# A minibinder against 4a-hydroxytetrahydrobiopterin dehydratase

The binder covers a surface formed by the N-terminal stretch of 4a-hydroxytetrahydrobiopterin dehydratase from Haptophyta and by loops and short helices further along its chain. The binder itself has 79 residues in three helices.

Target sequence: MPALPRWQLSEDNKLIRTRFVARDWAAAMRFFNGVSAIAEAEGHHPDLHLTNFREVSVELSTHAIGGLSLPDLVLAAKIDAIDVPLSAKWLKSPEGQPYASTPKTACPAAAD

Starting binder: SLEPNKEFIEEYREAKEKGELEPDERMEFAVESRLVVLYLQYQKGEISEKEYESYRKELEAMKKELERRKKEKEKKKKQ

Here is the predicted structure of the unmutated complex.
């Protein structure tokens, strides 16, 4: 089972969600294109949200069963591998902590 | 919290004891989804390692039993 510190379980336990503020519009759009490629390859499509031109949210659940499944966690892990430039101001905020504490260049195995 | 898992396991045990357990895809999905949720609750520190292992073992045993009953049912249908 992958570690998913960037993802939050919904109150009703039916989905997981991640949220970040991209550096700019272009970074957000490149992220969505990356998600699109993964979703097509896996045959599993998340809900994608873009507000305020660079505020990104991704939601994962398995609609056929009305809840979470292992494929949702697998897709979340693959989405986490997408390199996306983030707002420096947001990364310093409390809401950015899950992303600030798990930078892509930091390898979890290297911490061992 | 663990209350939904406790209730689910108790309902499973009662159904099994009464001979009312119907192994179908919906029940298998419910057990699998609860294992996923339990893992995330543990990852977030919302439940202890002891709580996680205890409920995980219960749910895995349920999953294994449901898979066994489904295979037996499908084997009988092919006859």

All structures and binding outcomes here are computed, not measured. Each mutant is compared with the baseline, the best design so far. Substitutions are always in the binder, and partner residues are labelled as the target's.

## The contact face of helix 2

Mutant 1 combines p.Phe29Arg, p.Ser33Ala and p.Gln41Leu. Phe29 rests on target Ile65, Ser33 hydrogen-bonds to the target Leu68 backbone, and Gln41 grazes target Leu9 and Asn13. Once these substitutions are made, the predicted interaction is undermined. Leu41 meets target Leu9 and binder Ser1 gains a backbone hydrogen bond with target Asn13, but Arg29 and Ala33 only brush the surface. Losing a nonpolar contact and the serine hydroxyl probably outweighs the gains.

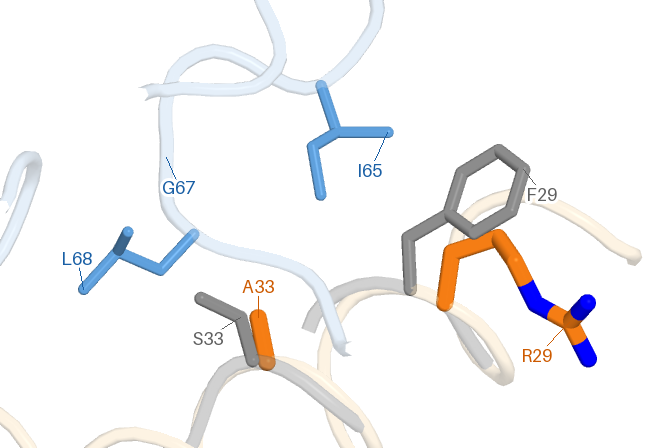
p.Ser33Ala and p.Phe29Arg near target Ile65 and Leu68, with old side chains gray, new ones orange and target residues blue. In every panel, a dashed line is a polar contact in that particular model; the text follows the consensus of the predictions, so the two can differ.

Mutant 2 carries p.Ser33Ala, p.Val36Tyr and p.Val37Leu. Next to the Ser33 hydrogen bond, Val36 sits against target Leu68, Ser69 and Leu73, and Val37 against target Asn13. Per the model, this set probably lowers affinity sharply. No reliable placement emerges, perhaps because larger side chains crowd a close-fitting stretch.

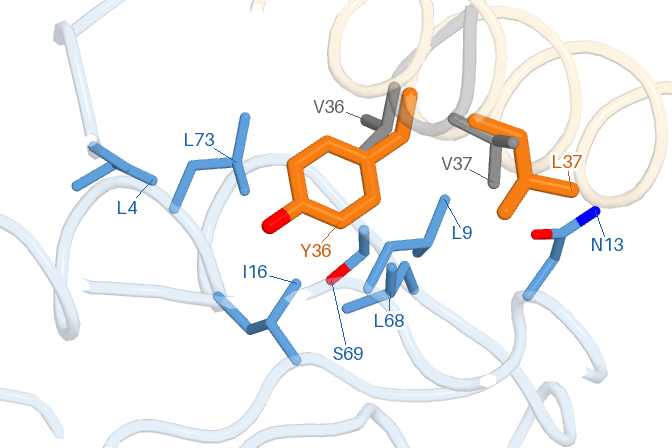
p.Val36Tyr and p.Val37Leu overlaid on the earlier pose, near target Asn13, Leu68 and Leu73.

Mutant 3 makes p.Ser33Glu, p.Val36Leu and p.Tyr39Phe. Besides the same serine and valine, it replaces a tyrosine that touches target Met1, Pro2 and Leu73 and hydrogen-bonds to the Met1 and Pro2 backbone. The predicted effect is much weaker binding. The binder's position becomes uncertain, plausibly because both hydroxyls are gone.

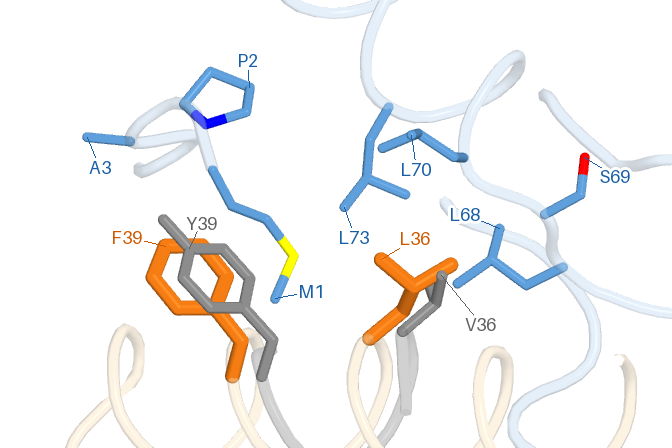
p.Val36Leu and p.Tyr39Phe with target Met1, Pro2, Leu68 and Leu73.

Mutant 4 has p.Ser33Asn, p.Val36Pro and p.Leu40Gln, changing the serine and two residues that cover target Leu73. In terms of predicted binding, it is a large step backward, with no dependable pose. Proline tends to disrupt a helix, and polar glutamine is probably a poor partner for leucine.

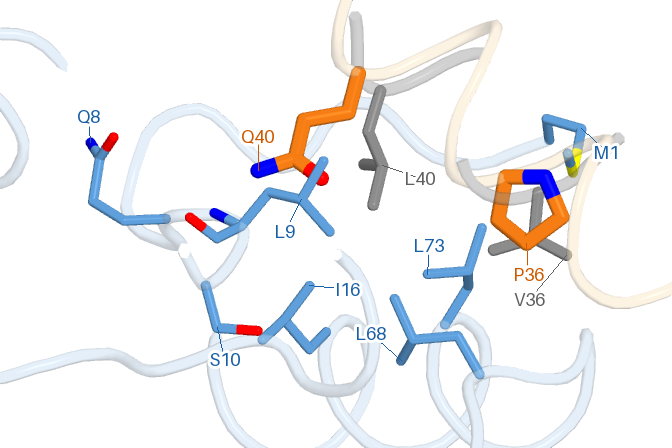
p.Val36Pro and p.Leu40Gln overlaid on the earlier pose, near target Leu9, Leu68 and Leu73.

Mutant 5 introduces p.Tyr39Phe, p.Leu40Phe and p.Lys44Tyr. Tyr39 holds the target's N-terminus, Leu40 covers target Leu73, and Lys44 hydrogen-bonds to the target Trp7 backbone. The model says this weakens the interface. Yet Phe40 reaches target Leu4, Trp7, Leu9, Ile16 and Leu73, and Tyr44 hydrogen-bonds to the target Leu9 backbone. Phe39 loses the tyrosine's hydrogen bonds, a cost that the broader packing may not repay.

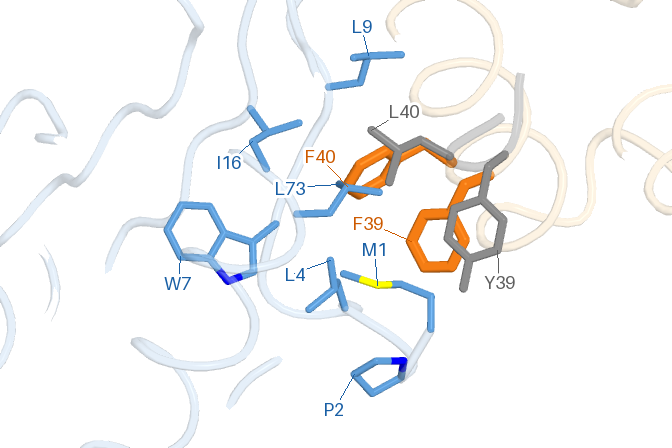
p.Leu40Phe and p.Tyr39Phe among target Met1, Leu4, Trp7, Leu9 and Leu73.

Mutant 6 brings p.Val36Gly, p.Val37Asn and p.Gln41Thr, replacing the valines facing target Leu73 and Asn13 and the glutamine skimming target Leu9. Once these are in place, the modelled interaction is severely undermined, and the binder has no settled position. Glycine offers no side chain and favors helices poorly, which may explain the loss.

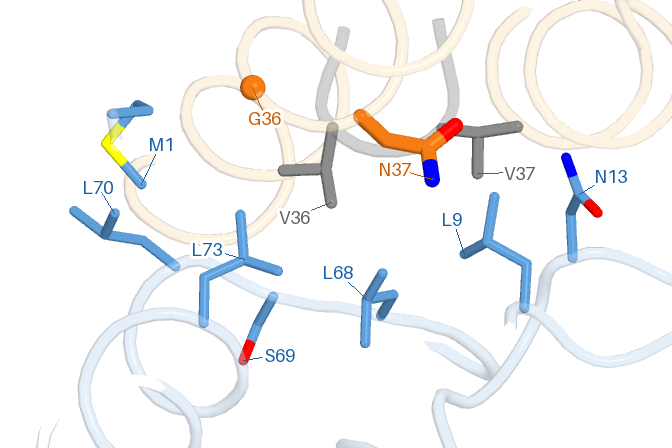
p.Val36Gly and p.Val37Asn with target Asn13, Leu68 and Leu73.

## Helix 1 and the edges of the site

Mutant 7 combines p.Asn5Met, p.Glu25Leu and p.Glu46Asp, at positions with no steady target contact. Per the model, the combination probably boosts affinity. Met5 lies against target Pro71, and the unchanged binder Leu2 now meets target Leu70, Pro71 and Val74. Leu25 and Asp46 stay clear. Helix 1 seems to settle onto a nonpolar patch, though no single substitution can take the credit. This mutant becomes the baseline, with all three carried forward.

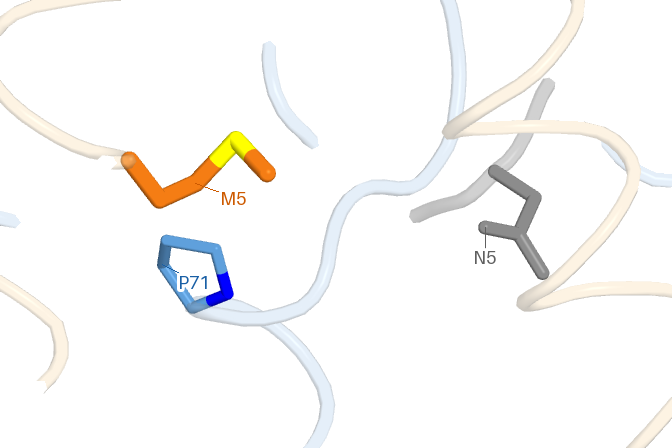
p.Asn5Met beside target Pro71, with the old binder overlaid on the new pose.

Mutant 8 carries p.Met5Ser, p.Ser33Arg and p.Lys44Tyr. Met5 touches target Pro71, Ser33 bonds to target Leu68, and Lys44 now only grazes target Gln8. The expected effect is weaker binding. Ser5 contacts target Leu70 and Pro71, and Tyr44 hydrogen-bonds to the backbone of target Leu4 and Trp7. Arg33 bonds to the target Ile65 backbone instead of Leu68, apparently a poor exchange.

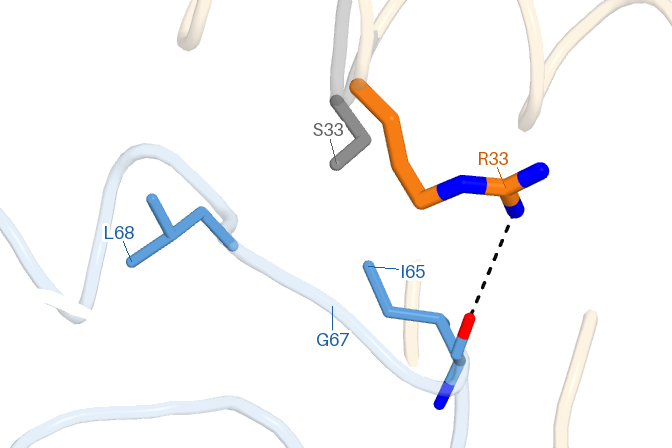
p.Ser33Arg beside target Ile65, Gly67 and Leu68.

Mutant 9 makes p.Phe29Met, p.Ser33Arg and p.Lys44Tyr, altering the residues facing target Ile65, Leu68 and Gln8. In terms of expected binding, it is a step backward. Met29 keeps its partner, and Tyr44 repeats its hydrogen bonds while lying along target Trp7, Gln8 and Leu9. However, Arg33 makes no hydrogen bond to the target and binder Leu2 loses its contacts, either of which could matter.

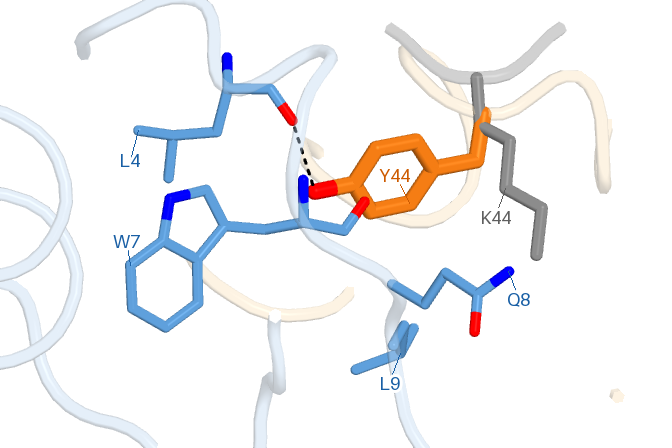
p.Lys44Tyr with target Leu4, Trp7, Gln8 and Leu9.

Mutant 10 has p.Met5Ser, p.Phe29Met and p.Ser33Arg, changing the contacts with target Pro71, Ile65 and Leu68. The model says this greatly weakens the interface, and it cannot place the binder reliably. Both milder losses just described include Tyr44, which may have cushioned them.

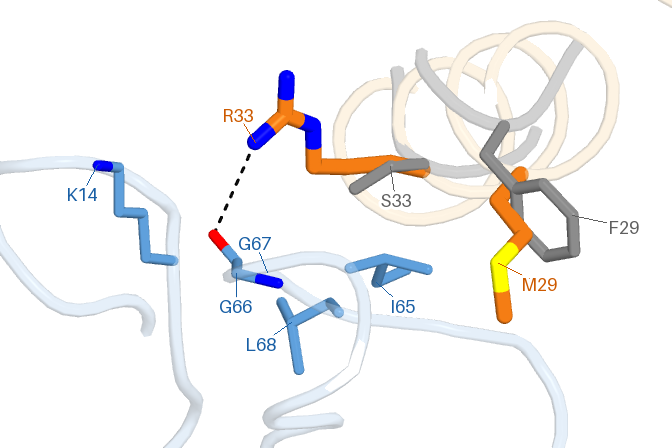
p.Ser33Arg and p.Phe29Met near target Lys14, Ile65 and Leu68.

## Both ends of helix 2 and their neighbors

Mutant 11 introduces p.Met5Thr, p.Ser33Glu and p.Gln43Met. Met5 and Ser33 face target Pro71 and Leu68, while Gln43 touches target Ala3 and Leu4 and hydrogen-bonds to the latter's backbone. Once these substitutions are made, the computed interaction is undermined. Thr5 keeps its partner, Glu33 forms a salt bridge with target Lys14, and Met43 retains only target Ala3. The new charge pair apparently cannot replace the lost backbone bonds.

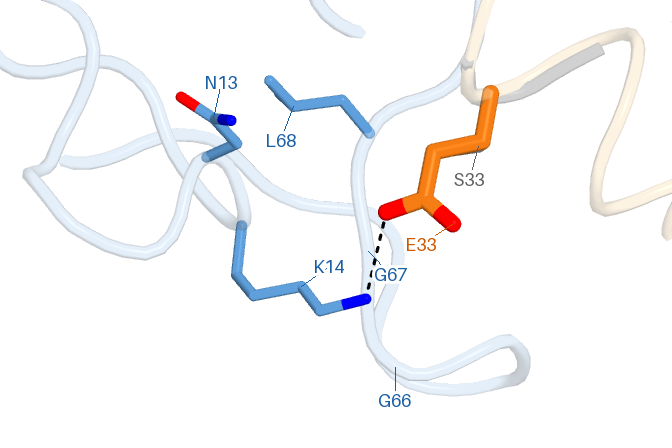
p.Ser33Glu near target Asn13, Lys14 and Leu68.

Mutant 12 brings p.Arg13Gln, p.Phe29Tyr and p.Lys44Arg. Arg13 leans on target Ala64, Phe29 on target Ile65, and Lys44 skims target Gln8. Per the model, these probably lower affinity. Gln13 and Tyr29 keep the same partners and Arg44 reaches target Leu9, so the contacts do not explain the decline.

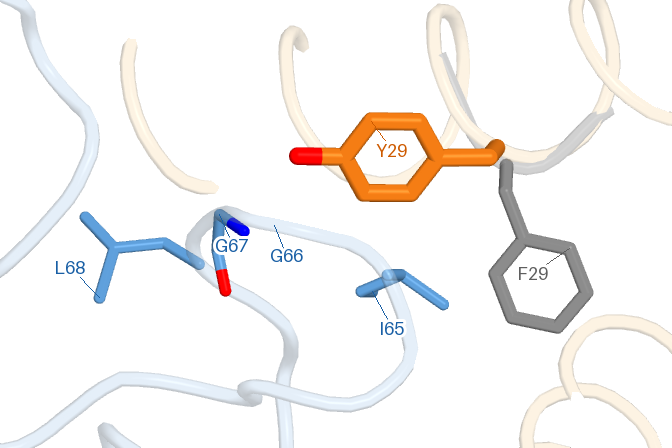
p.Phe29Tyr beside target Ile65 and Leu68.

Mutant 13 combines p.Ile9Leu, p.Tyr39Glu and p.Leu40Tyr. Ile9 touches target Thr62 and Pro71, Tyr39 holds target Met1 and Pro2, and Leu40 spans target Leu9 and Leu73. The predicted effect is far weaker binding, with no trustworthy pose. Glutamate gives up the aromatic ring, and Tyr40 may push a hydroxyl into nonpolar surroundings.

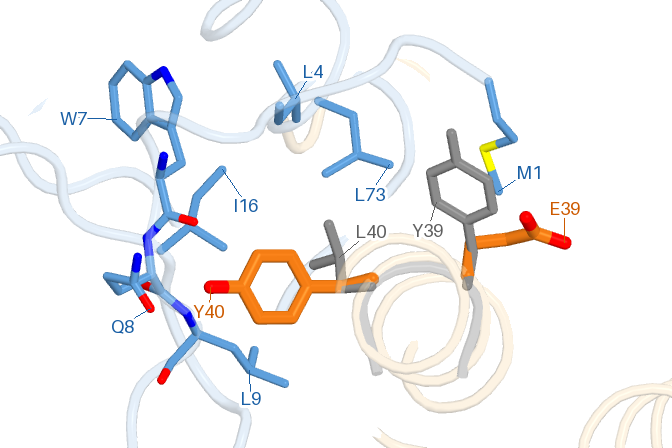
p.Leu40Tyr and p.Tyr39Glu overlaid on the earlier pose, near target Met1, Leu9 and Leu73.

Mutant 14 carries p.Arg13Gln, p.Phe29Leu and p.Leu40Ala, shrinking the residues over target Ala64, Ile65 and the Leu9–Leu73 pair. In terms of modelled binding, it is a major step backward. The docking is uncertain, perhaps because alanine is too short to cover those leucines.

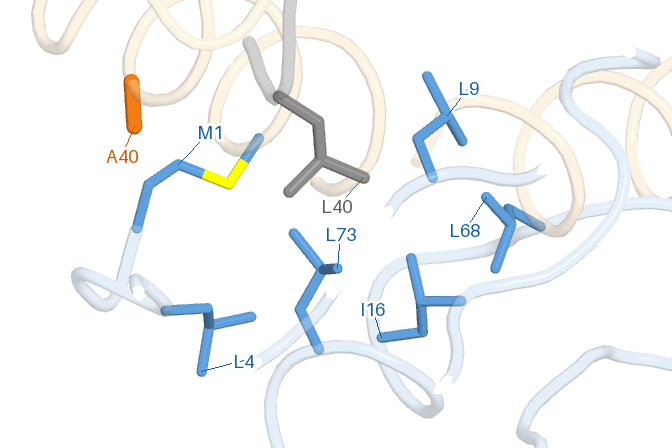
p.Leu40Ala overlaid on the earlier pose, near target Leu9, Ile16 and Leu73.

Mutant 15 makes p.Phe29Met, p.Gln43Phe and p.Lys44Tyr. The old residues touch target Ile65, target Ala3 and Leu4, and, faintly, target Gln8. The model says this strengthens the interface. Met29 stays on target Ile65, and Phe43 gives up a hydrogen bond but covers target Ala3, Leu4 and Pro5. Tyr44 lies along target Trp7 to Leu9 and bonds to the backbone of target Leu4 and Trp7. Binder Val36 gains target Leu70, though binder Leu2 loses its contacts.

Mutant 9 shares Met29 and Tyr44, so the difference lies in keeping Ser33, adding Phe43, or both. All three substitutions enter the baseline.

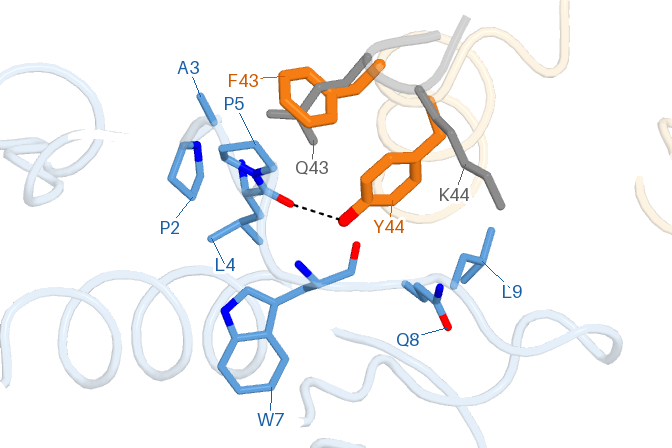
p.Gln43Phe and p.Lys44Tyr along target Ala3, Leu4, Pro5, Trp7 and Leu9.

## Position 33 and the outlying helices

Mutant 16 has p.Tyr12Ala, p.Ser33Arg and p.Lys73Leu. Of the old residues, only Ser33 has a steady contact, its bond to target Leu68. Once these are in place, the predicted interaction is severely undermined. Arg33 rests on target Ile65 without that bond, while Ala12 and binder Leu73 make no lasting contact. The missing bond is a plausible cause, though removing Tyr12 could also unsettle the fold.

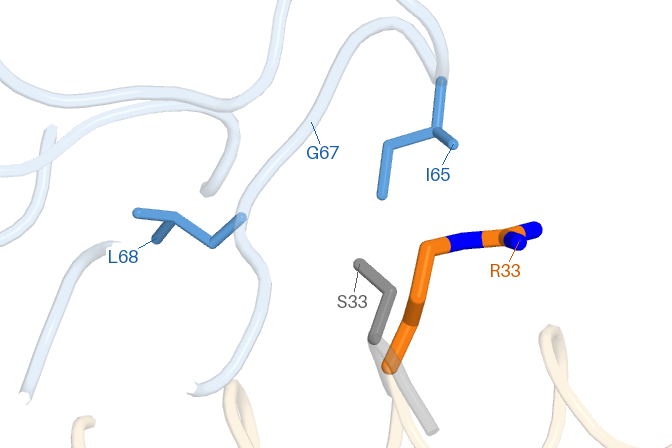
p.Ser33Arg with target Ile65, Gly67 and Leu68.

Mutant 17 introduces p.Phe8Leu in helix 1 and p.Tyr55Lys and p.Ala61Glu in helix 3, where no old residue steadily touches the target. Per the model, these probably boost affinity. The new residues also stay clear, but binder Leu2 regains target Leu70, Pro71 and Val74. The effect seems indirect, perhaps a shift in how helix 1 sits. All three are kept.

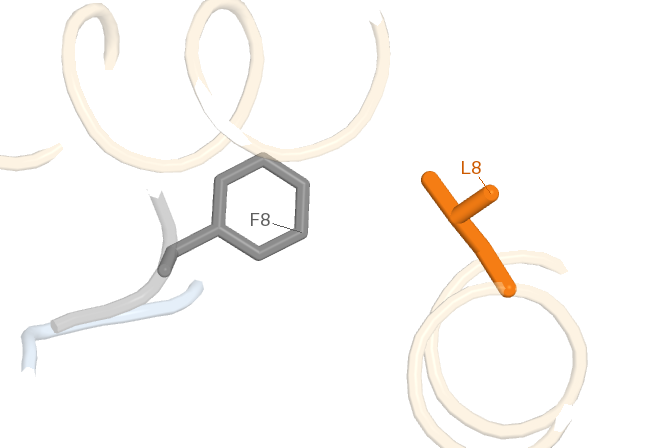
p.Phe8Leu, with the old binder overlaid on the new pose and no target residue close enough to draw.

## The whole interface

Mutant 17 is the best design overall, combining its substitutions with those of mutants 7 and 15. It is predicted to bind far better than the starting design, with a confidently modelled interface.

Final binder: SLEPMKELIEEYREAKEKGELEPDLRMEMAVESRLVVLYLQYFYGDISEKEYESKRKELEEMKKELERRKKEKEKKKKQ

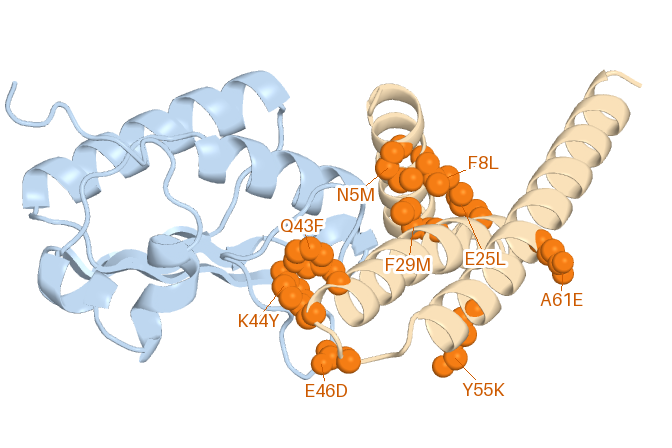
The final complex, with the target pale blue, the binder pale orange and side chains that differ from the start as orange spheres.

Because substitutions always come in groups, each positional preference is an inference. At the center of helix 2, the predictions favor a small hydrogen-bond donor, Ser33, for the target Leu68 backbone. They favor compact valines at 36 and 37, and Leu40 across target Leu9 and Leu73. Along the target's N-terminal stretch they favor aromatics: Phe43 for packing, and Tyr39 and Tyr44 for both packing and backbone hydrogen bonds.

Nonpolar side chains appear to suit the rest, with Met29 on target Ile65, and Leu2, Met5 and Ile9 around target Pro71. In the final model, binder Tyr12 and Arg13 also meet target Ala64, and binder Lys6 forms a salt bridge with target Glu42.

The predictions disfavor replacing Ser33 or Tyr39, resizing Val36 or Leu40, and putting proline or glycine in the contact helix. They favor extending the interface at its edges while leaving its center and the backbone hydrogen bonds there intact.